Researcher: The target is a surface antigen domain-containing protein from Stappiaceae, possibly just one domain of it.

Its sequence is: MLFLLTTLLSACTEVTSQVDLGDGLTEGGSSLGSSDRSIAKKNLQHALEKSLSGNAMRWQNPASGASGSVTPLRTWKTAQGTYCRAYLERITFSSGKSLSREGIACRTSSAVWLSA

The starting design, a 66-residue minibinder, is: MEEPVIEYDYLSGRVRLYYPVDPEFLEFLEEQLREKKSMSEIDYMRFISRLVDEYLEYMRRRRRRQ

In silico complex, binder last:
Amino acid sequence: MLFLLTTLLSACTEVTSQVDLGDGLTEGGSSLGSSDRSIAKKNLQHALEKSLSGNAMRWQNPASGASGSVTPLRTWKTAQGTYCRAYLERITFSSGKSLSREGIACRTSSAVWLSA
Amino acid sequence: MEEPVIEYDYLSGRVRLYYPVDPEFLEFLEEQLREKKSMSEIDYMRFISRLVDEYLEYMRRRRRRQ
């Protein structure tokens, strides 16, 4: 499957963001704790800024037993000059169960990546 | 805002341009990129964007491009 077909679907005039549902980061009604979310957020920023597409950047929290990773998938420059990346995020909860989701983020002038 | 003009295809390792450019320029770009081993993907995209901008300006001066 060509990734262009997916990109075209999201190229509507309106911003089409991946739904950031709790069940994407939730297992059986559980969610990540605040320290886990902070670590995951920092890992996401670092992965989007530094990782080559296809290279996962991983994190873990020994205190909670949770871990995760971000793998950038695609990188593009928009007509407005903004750089955006699609990525796959995996979260492994302390139970050993894992979830994954795809996301899109675009880089601001201050080098912070914001969800599209 | 989600309209790509330059895209990197990880699986093929190739750059896709949404501009009309000739194939010889594409070969030039790919050769330049083989020499950039430690460049971050964003710096790589900036480099490509700069080369494309220079090419388009050169072609505009020599011929009209639609």

What is the site like?

Modeller: It is largely a strand surface, bordered by loops and some helix, that mixes aromatic side chains (W76, Y83, W113) with basic ones (R74, K77, R85, R107). Every structure and outcome here is computed, not measured in an assay.

Researcher: The first mutant changes the binder's first strand and a loop. Does V5D/Y10I reduce predicted affinity?

Modeller: The starting design has no reliable placement on the target, so its contacts are unknown. Yes, predicted affinity falls. The mutant cannot be placed either, which leaves the drop unexplained.

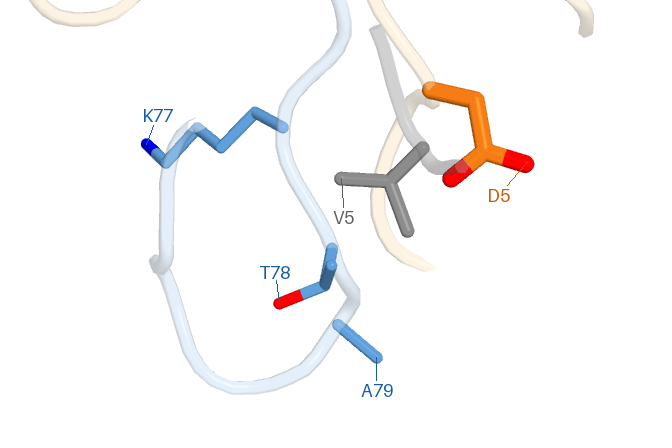
V5D near target K77, T78 and A79, with the old side chain gray, the new one orange and target residues blue. Each close-up shows one of several predicted models, with close polar atoms joined by dashes; the discussion ignores those that don't recur across predictions.

Researcher: Tell me whether E2D/E41K, in a loop and the second helix, affects binding.

Modeller: It seems to: predicted binding weakens, so the starting design stays. There are no trustworthy contacts on either side to compare.

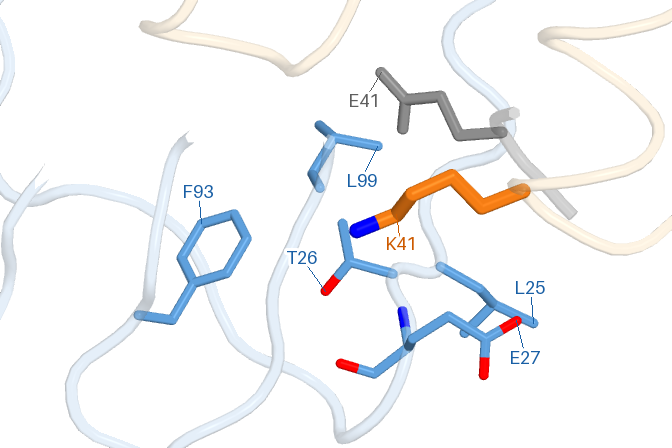
E41K in an overlay, with target L25, T26, E27, F93 and L99.

Researcher: What's the binding verdict on R46M, also in the second helix?

Modeller: Favorable: stronger predicted binding, and this becomes the current lead. The binder now takes a definite position, with M46 against target Y83 and R107. The arginine was probably repelled by R107, whereas neutral methionine can lie along both side chains.

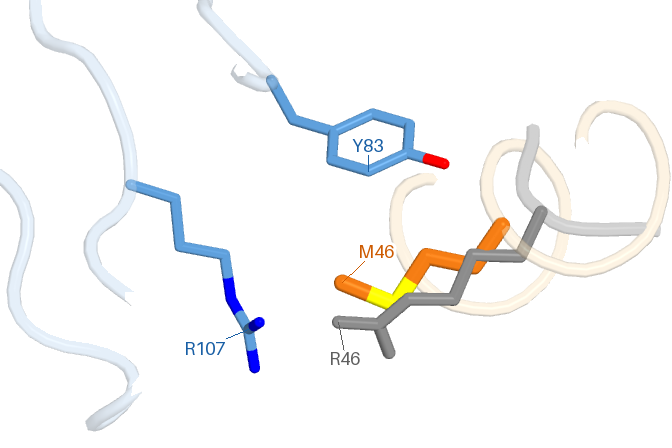
R46M with target Y83 and R107.

Researcher: Does Y8F/S49F reduce the current lead's affinity?

Modeller: Binder Y8 pairs its backbone with target T75, and binder S49 sits against target K77 and Y83, hydrogen-bonding to both. Yes, predicted affinity drops sharply, and the placement becomes uncertain. F8 could still make a backbone bond, so I suspect crowding and lost hydrogen bonds at position 49, though neither mutation is isolated.

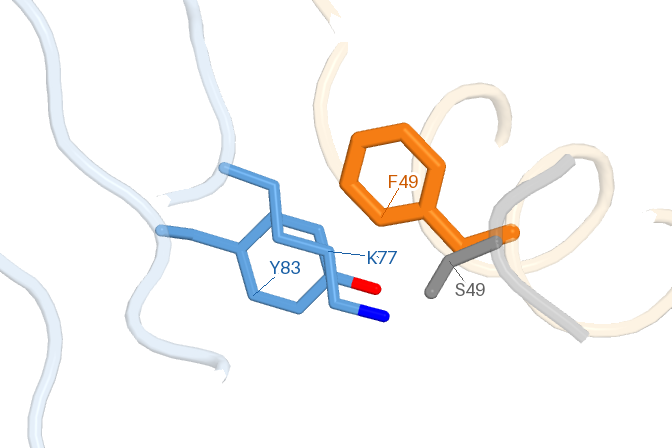
S49F with target K77 and Y83.

Researcher: Tell me whether E41S affects binding.

Modeller: Binder E41 hydrogen-bonds to target S53 and T75 and forms a salt bridge with R85. The mutation seems to matter: predicted binding weakens. No dependable pose remains, plausibly because serine lacks the reach and charge for that network.

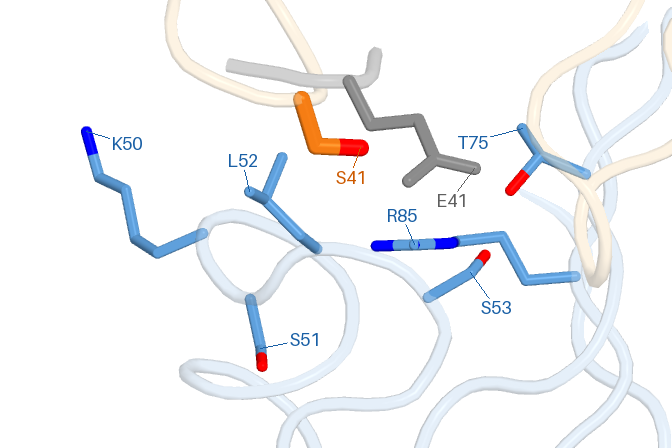
E41S in an overlay, with target S53, T75 and R85.

Researcher: What's the verdict on Y10E/D53S?

Modeller: Binder Y10 rests on target S53, while binder D53, in the second helix, grazes target K77. Unfavorable: much weaker predicted binding. The mutant has no clear placement. Losing an aromatic contact or a negative charge near the lysine could each contribute.

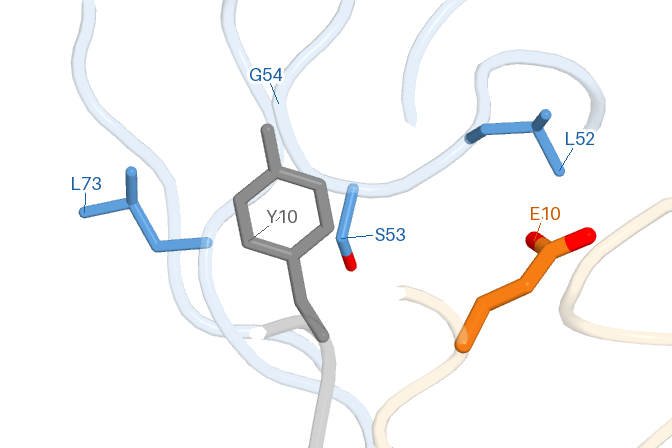
Y10E in an overlay, with target L52, S53, G54 and L73.

Researcher: Does P4Q reduce affinity?

Modeller: Binder P4, in a loop, leans on target W76. No, predicted affinity stays about the same, and the current lead keeps proline. Q4 retains that contact and hydrogen-bonds to target R74, while binder E3 gains a backbone bond with target A79. The added bonds may only repay the cost of displacing water.

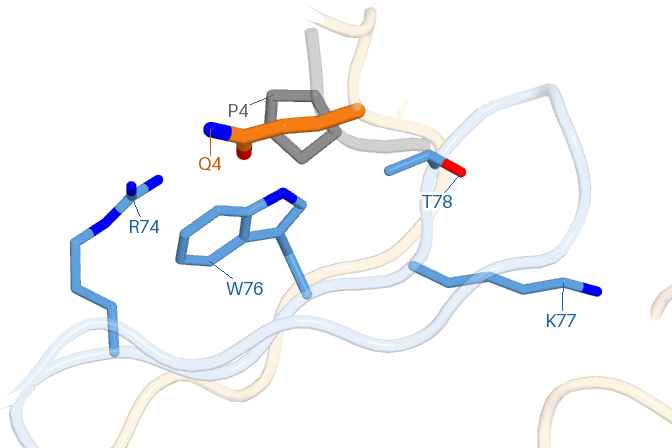
P4Q in an overlay, with target R74, W76, K77 and T78.

Researcher: Tell me whether Y8Q/E41Y affects binding.

Modeller: Binder Y8 makes the backbone bond to target T75, and binder E41 links target S53, T75 and R85. It appears to: modelled binding weakens. The pose is unresolved, but tyrosine cannot replace glutamate's salt bridge, a likely cost. Y8Q may contribute too.

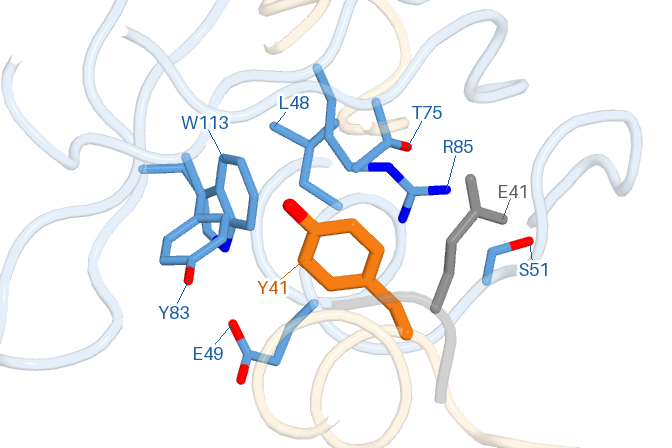
E41Y in an overlay, with target T75, Y83, R85 and W113.

Researcher: What's the verdict on P4V/S49Y?

Modeller: Binder P4 touches target W76, and binder S49 bonds to target K77 and Y83. Unfavorable: far weaker predicted binding, with no credible pose. A second aromatic replacement faring badly suggests limited room at position 49, although each comes with another mutation.

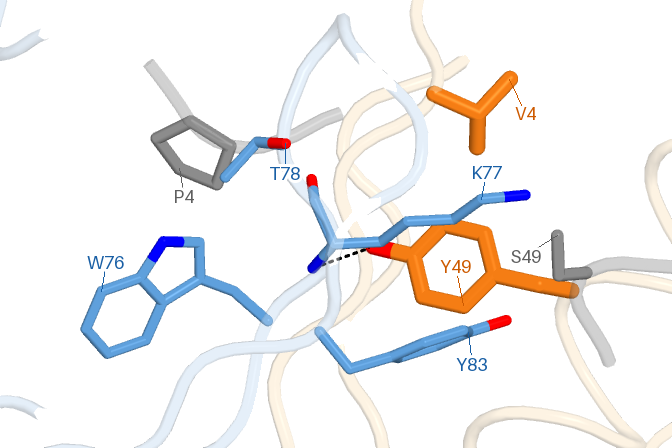
S49Y and P4V with target W76, K77, T78 and Y83.

Researcher: Does E2H/L17V reduce affinity?

Modeller: Binder E2 lies against target T78 and Q80; L17, in the binder's second strand, has no lasting target contact. No, predicted affinity rises, and both mutations join the current lead. H2 keeps the T78 contact and adds a backbone hydrogen bond with target W76, while V17 stays off the interface. Binder Y10 shifts from target S53 to L52, and binder M45 meets target T75. The binder may be seating better, through either mutation.

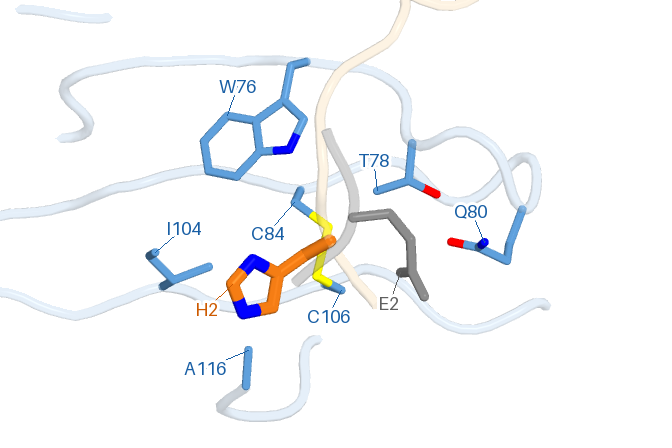
E2H with target W76, T78 and Q80.

Researcher: Tell me whether I42M/R64G, both in the second helix, affects binding.

Modeller: Binder I42 nestles against target Y83 and W113; binder R64 makes no consistent contact. It seems to: predicted binding weakens greatly. M42 keeps both aromatic neighbours and reaches target R85, while binder E41 loses its packing there. G64 stays clear of the target, but glycine may loosen the helix. The contacts alone don't explain so large a drop.

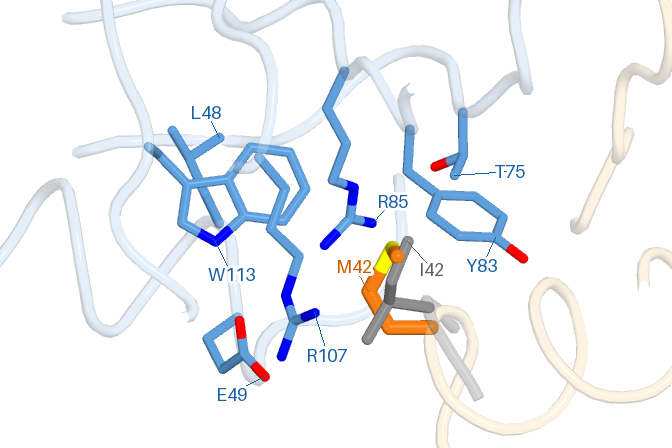
I42M with target Y83, R85 and W113.

Researcher: What's the verdict on E41Q?

Modeller: Binder E41 still hydrogen-bonds to target S53 and T75 and pairs its charge with R85. Unfavorable: much weaker predicted binding. Q41 touches target L52, T75 and R85 and keeps the bond to the S53 backbone, but loses the salt bridge and the other hydrogen bonds. Since glutamine is nearly the same size, the charged carboxylate is probably what matters.

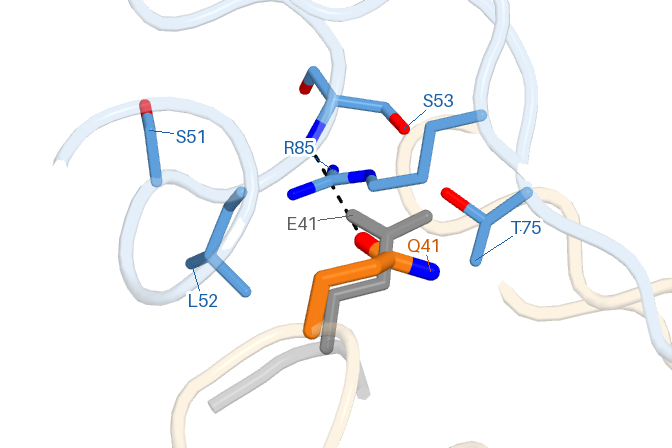
E41Q with target L52, S53, T75 and R85.

Researcher: Does H2I/F28D reduce affinity?

Modeller: Binder H2 contacts target W76 and T78; F28, in the binder's first helix, has no regular target partner. Yes, predicted affinity falls steeply, and the pose becomes unreliable. Replacing phenylalanine with a charge might disrupt the binder's own core, but this pair cannot separate the two effects.

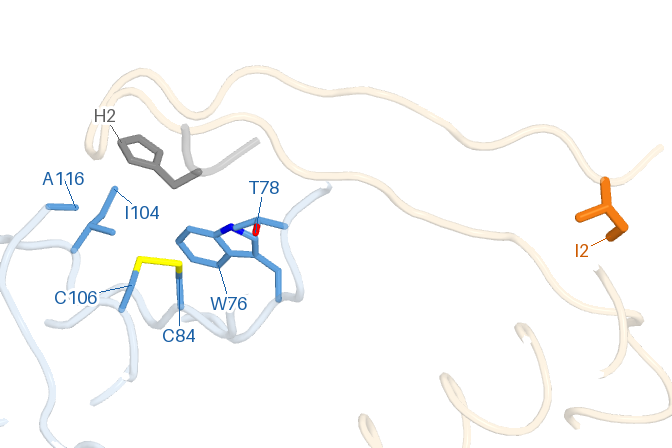
H2I in an overlay, with target W76, T78, C84 and C106.

Researcher: Tell me whether I42V affects binding.

Modeller: Binder I42 sits against target Y83 and W113. It seems to: predicted binding is far weaker, with no settled pose. Valine is just one carbon smaller, which suggests this aromatic patch needs enough hydrophobic bulk to cover it.

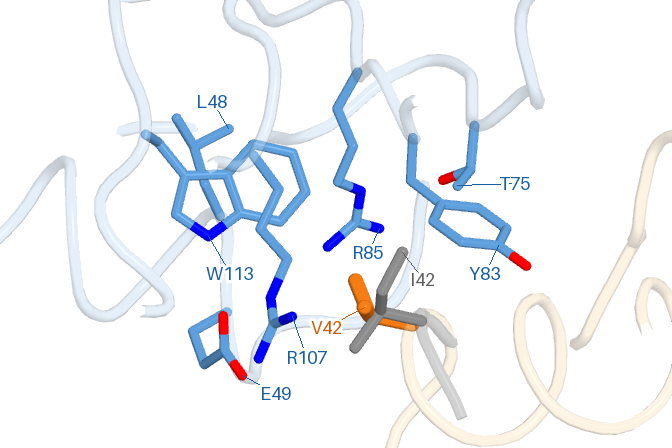
I42V with target Y83, R85 and W113.

Researcher: What's the verdict on H2I/Y44L?

Modeller: Binder H2 has its backbone bond with target W76 and touches T78; binder Y44, in the second helix, has no stable target contact. Favorable: much stronger predicted binding, making this the current lead. I2 keeps both contacts and adds target C84, C106 and A116, a nonpolar patch that should suit isoleucine. Binder I42 also gains target E49. L44 remains off the interface but could help indirectly. This points toward F28D as the problem in the earlier pair.

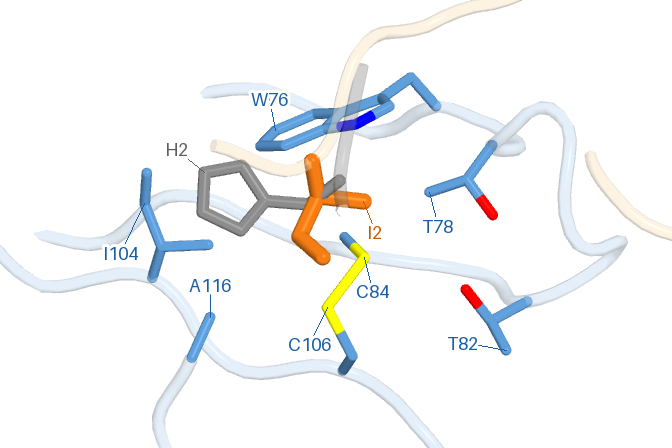
H2I with target W76, T78, C84, C106 and A116.

Researcher: Does K36R/I42M reduce affinity?

Modeller: Binder K36, in a loop, makes no persistent contact; binder I42 touches target E49, Y83 and W113. No, predicted affinity rises, and both mutations are kept. R36 does not engage the target. M42 again meets target Y83, R85 and W113, while binder E41 loses packing against target T75 and R85. Methionine has the same partners as in I42M/R64G, so the accompanying mutation or the changed background probably explains the opposite outcome.

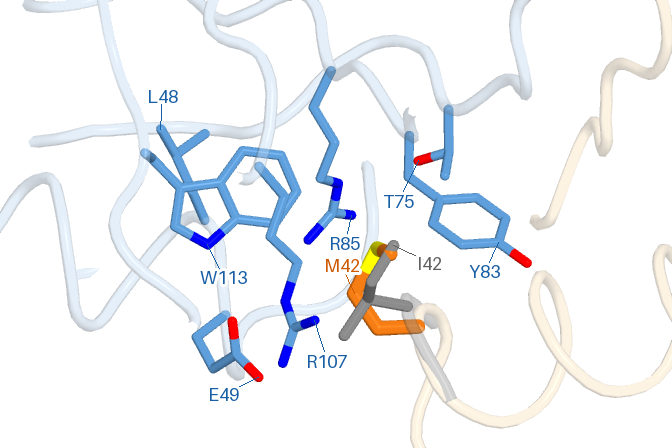
I42M with target E49, Y83, R85 and W113.

Researcher: Which design is best overall?

Modeller: That one, carrying E2I/L17V/K36R/I42M/Y44L/R46M. It has a confidently modelled interface and far stronger predicted binding than the start.

Its sequence is: MIEPVIEYDYLSGRVRVYYPVDPEFLEFLEEQLRERKSMSEMDLMMFISRLVDEYLEYMRRRRRRQ

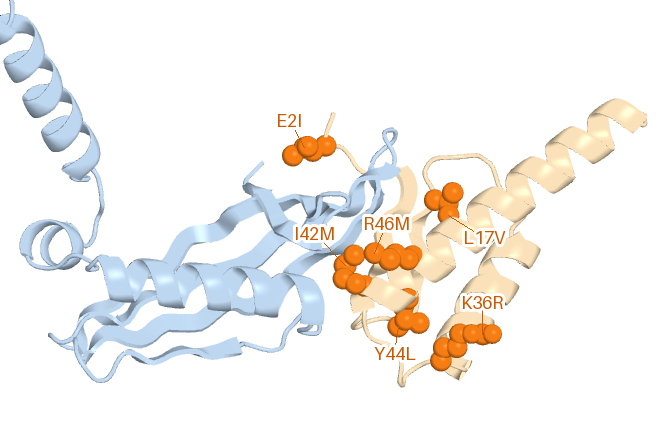
The final complex, with the target pale blue, the binder pale orange and side chains that differ from the start as orange spheres.

Researcher: What does this target want from a binder?

Modeller: The predictions favor a strand and a helix working together. Binder V5, I6 and Y8 pair their backbones with target K77 and T75, and binder E7 forms a salt bridge with target R74. Nearby, a hydrophobic residue at binder position 2 seems to suit target I104 and A116, its partners in the final model, while position 4 accepts proline or glutamine against target W76.

On the binder's helix, they favor glutamate at 41 for target S53, T75 and R85, isoleucine or, depending on context, methionine at 42 for target Y83 and W113, and methionine at 46 beside target Y83 and R107. Binder M45 adds nonpolar packing, while the binder's small, polar S49 and acidic D53 engage target K77.

They argue against removing the carboxylate at binder position 41, shrinking 42 or placing arginine at 46. Less certainly, because the evidence comes from paired mutations, they also disfavor aromatics at 49 and changes that may unsettle the binder's own fold, such as F28D or R64G.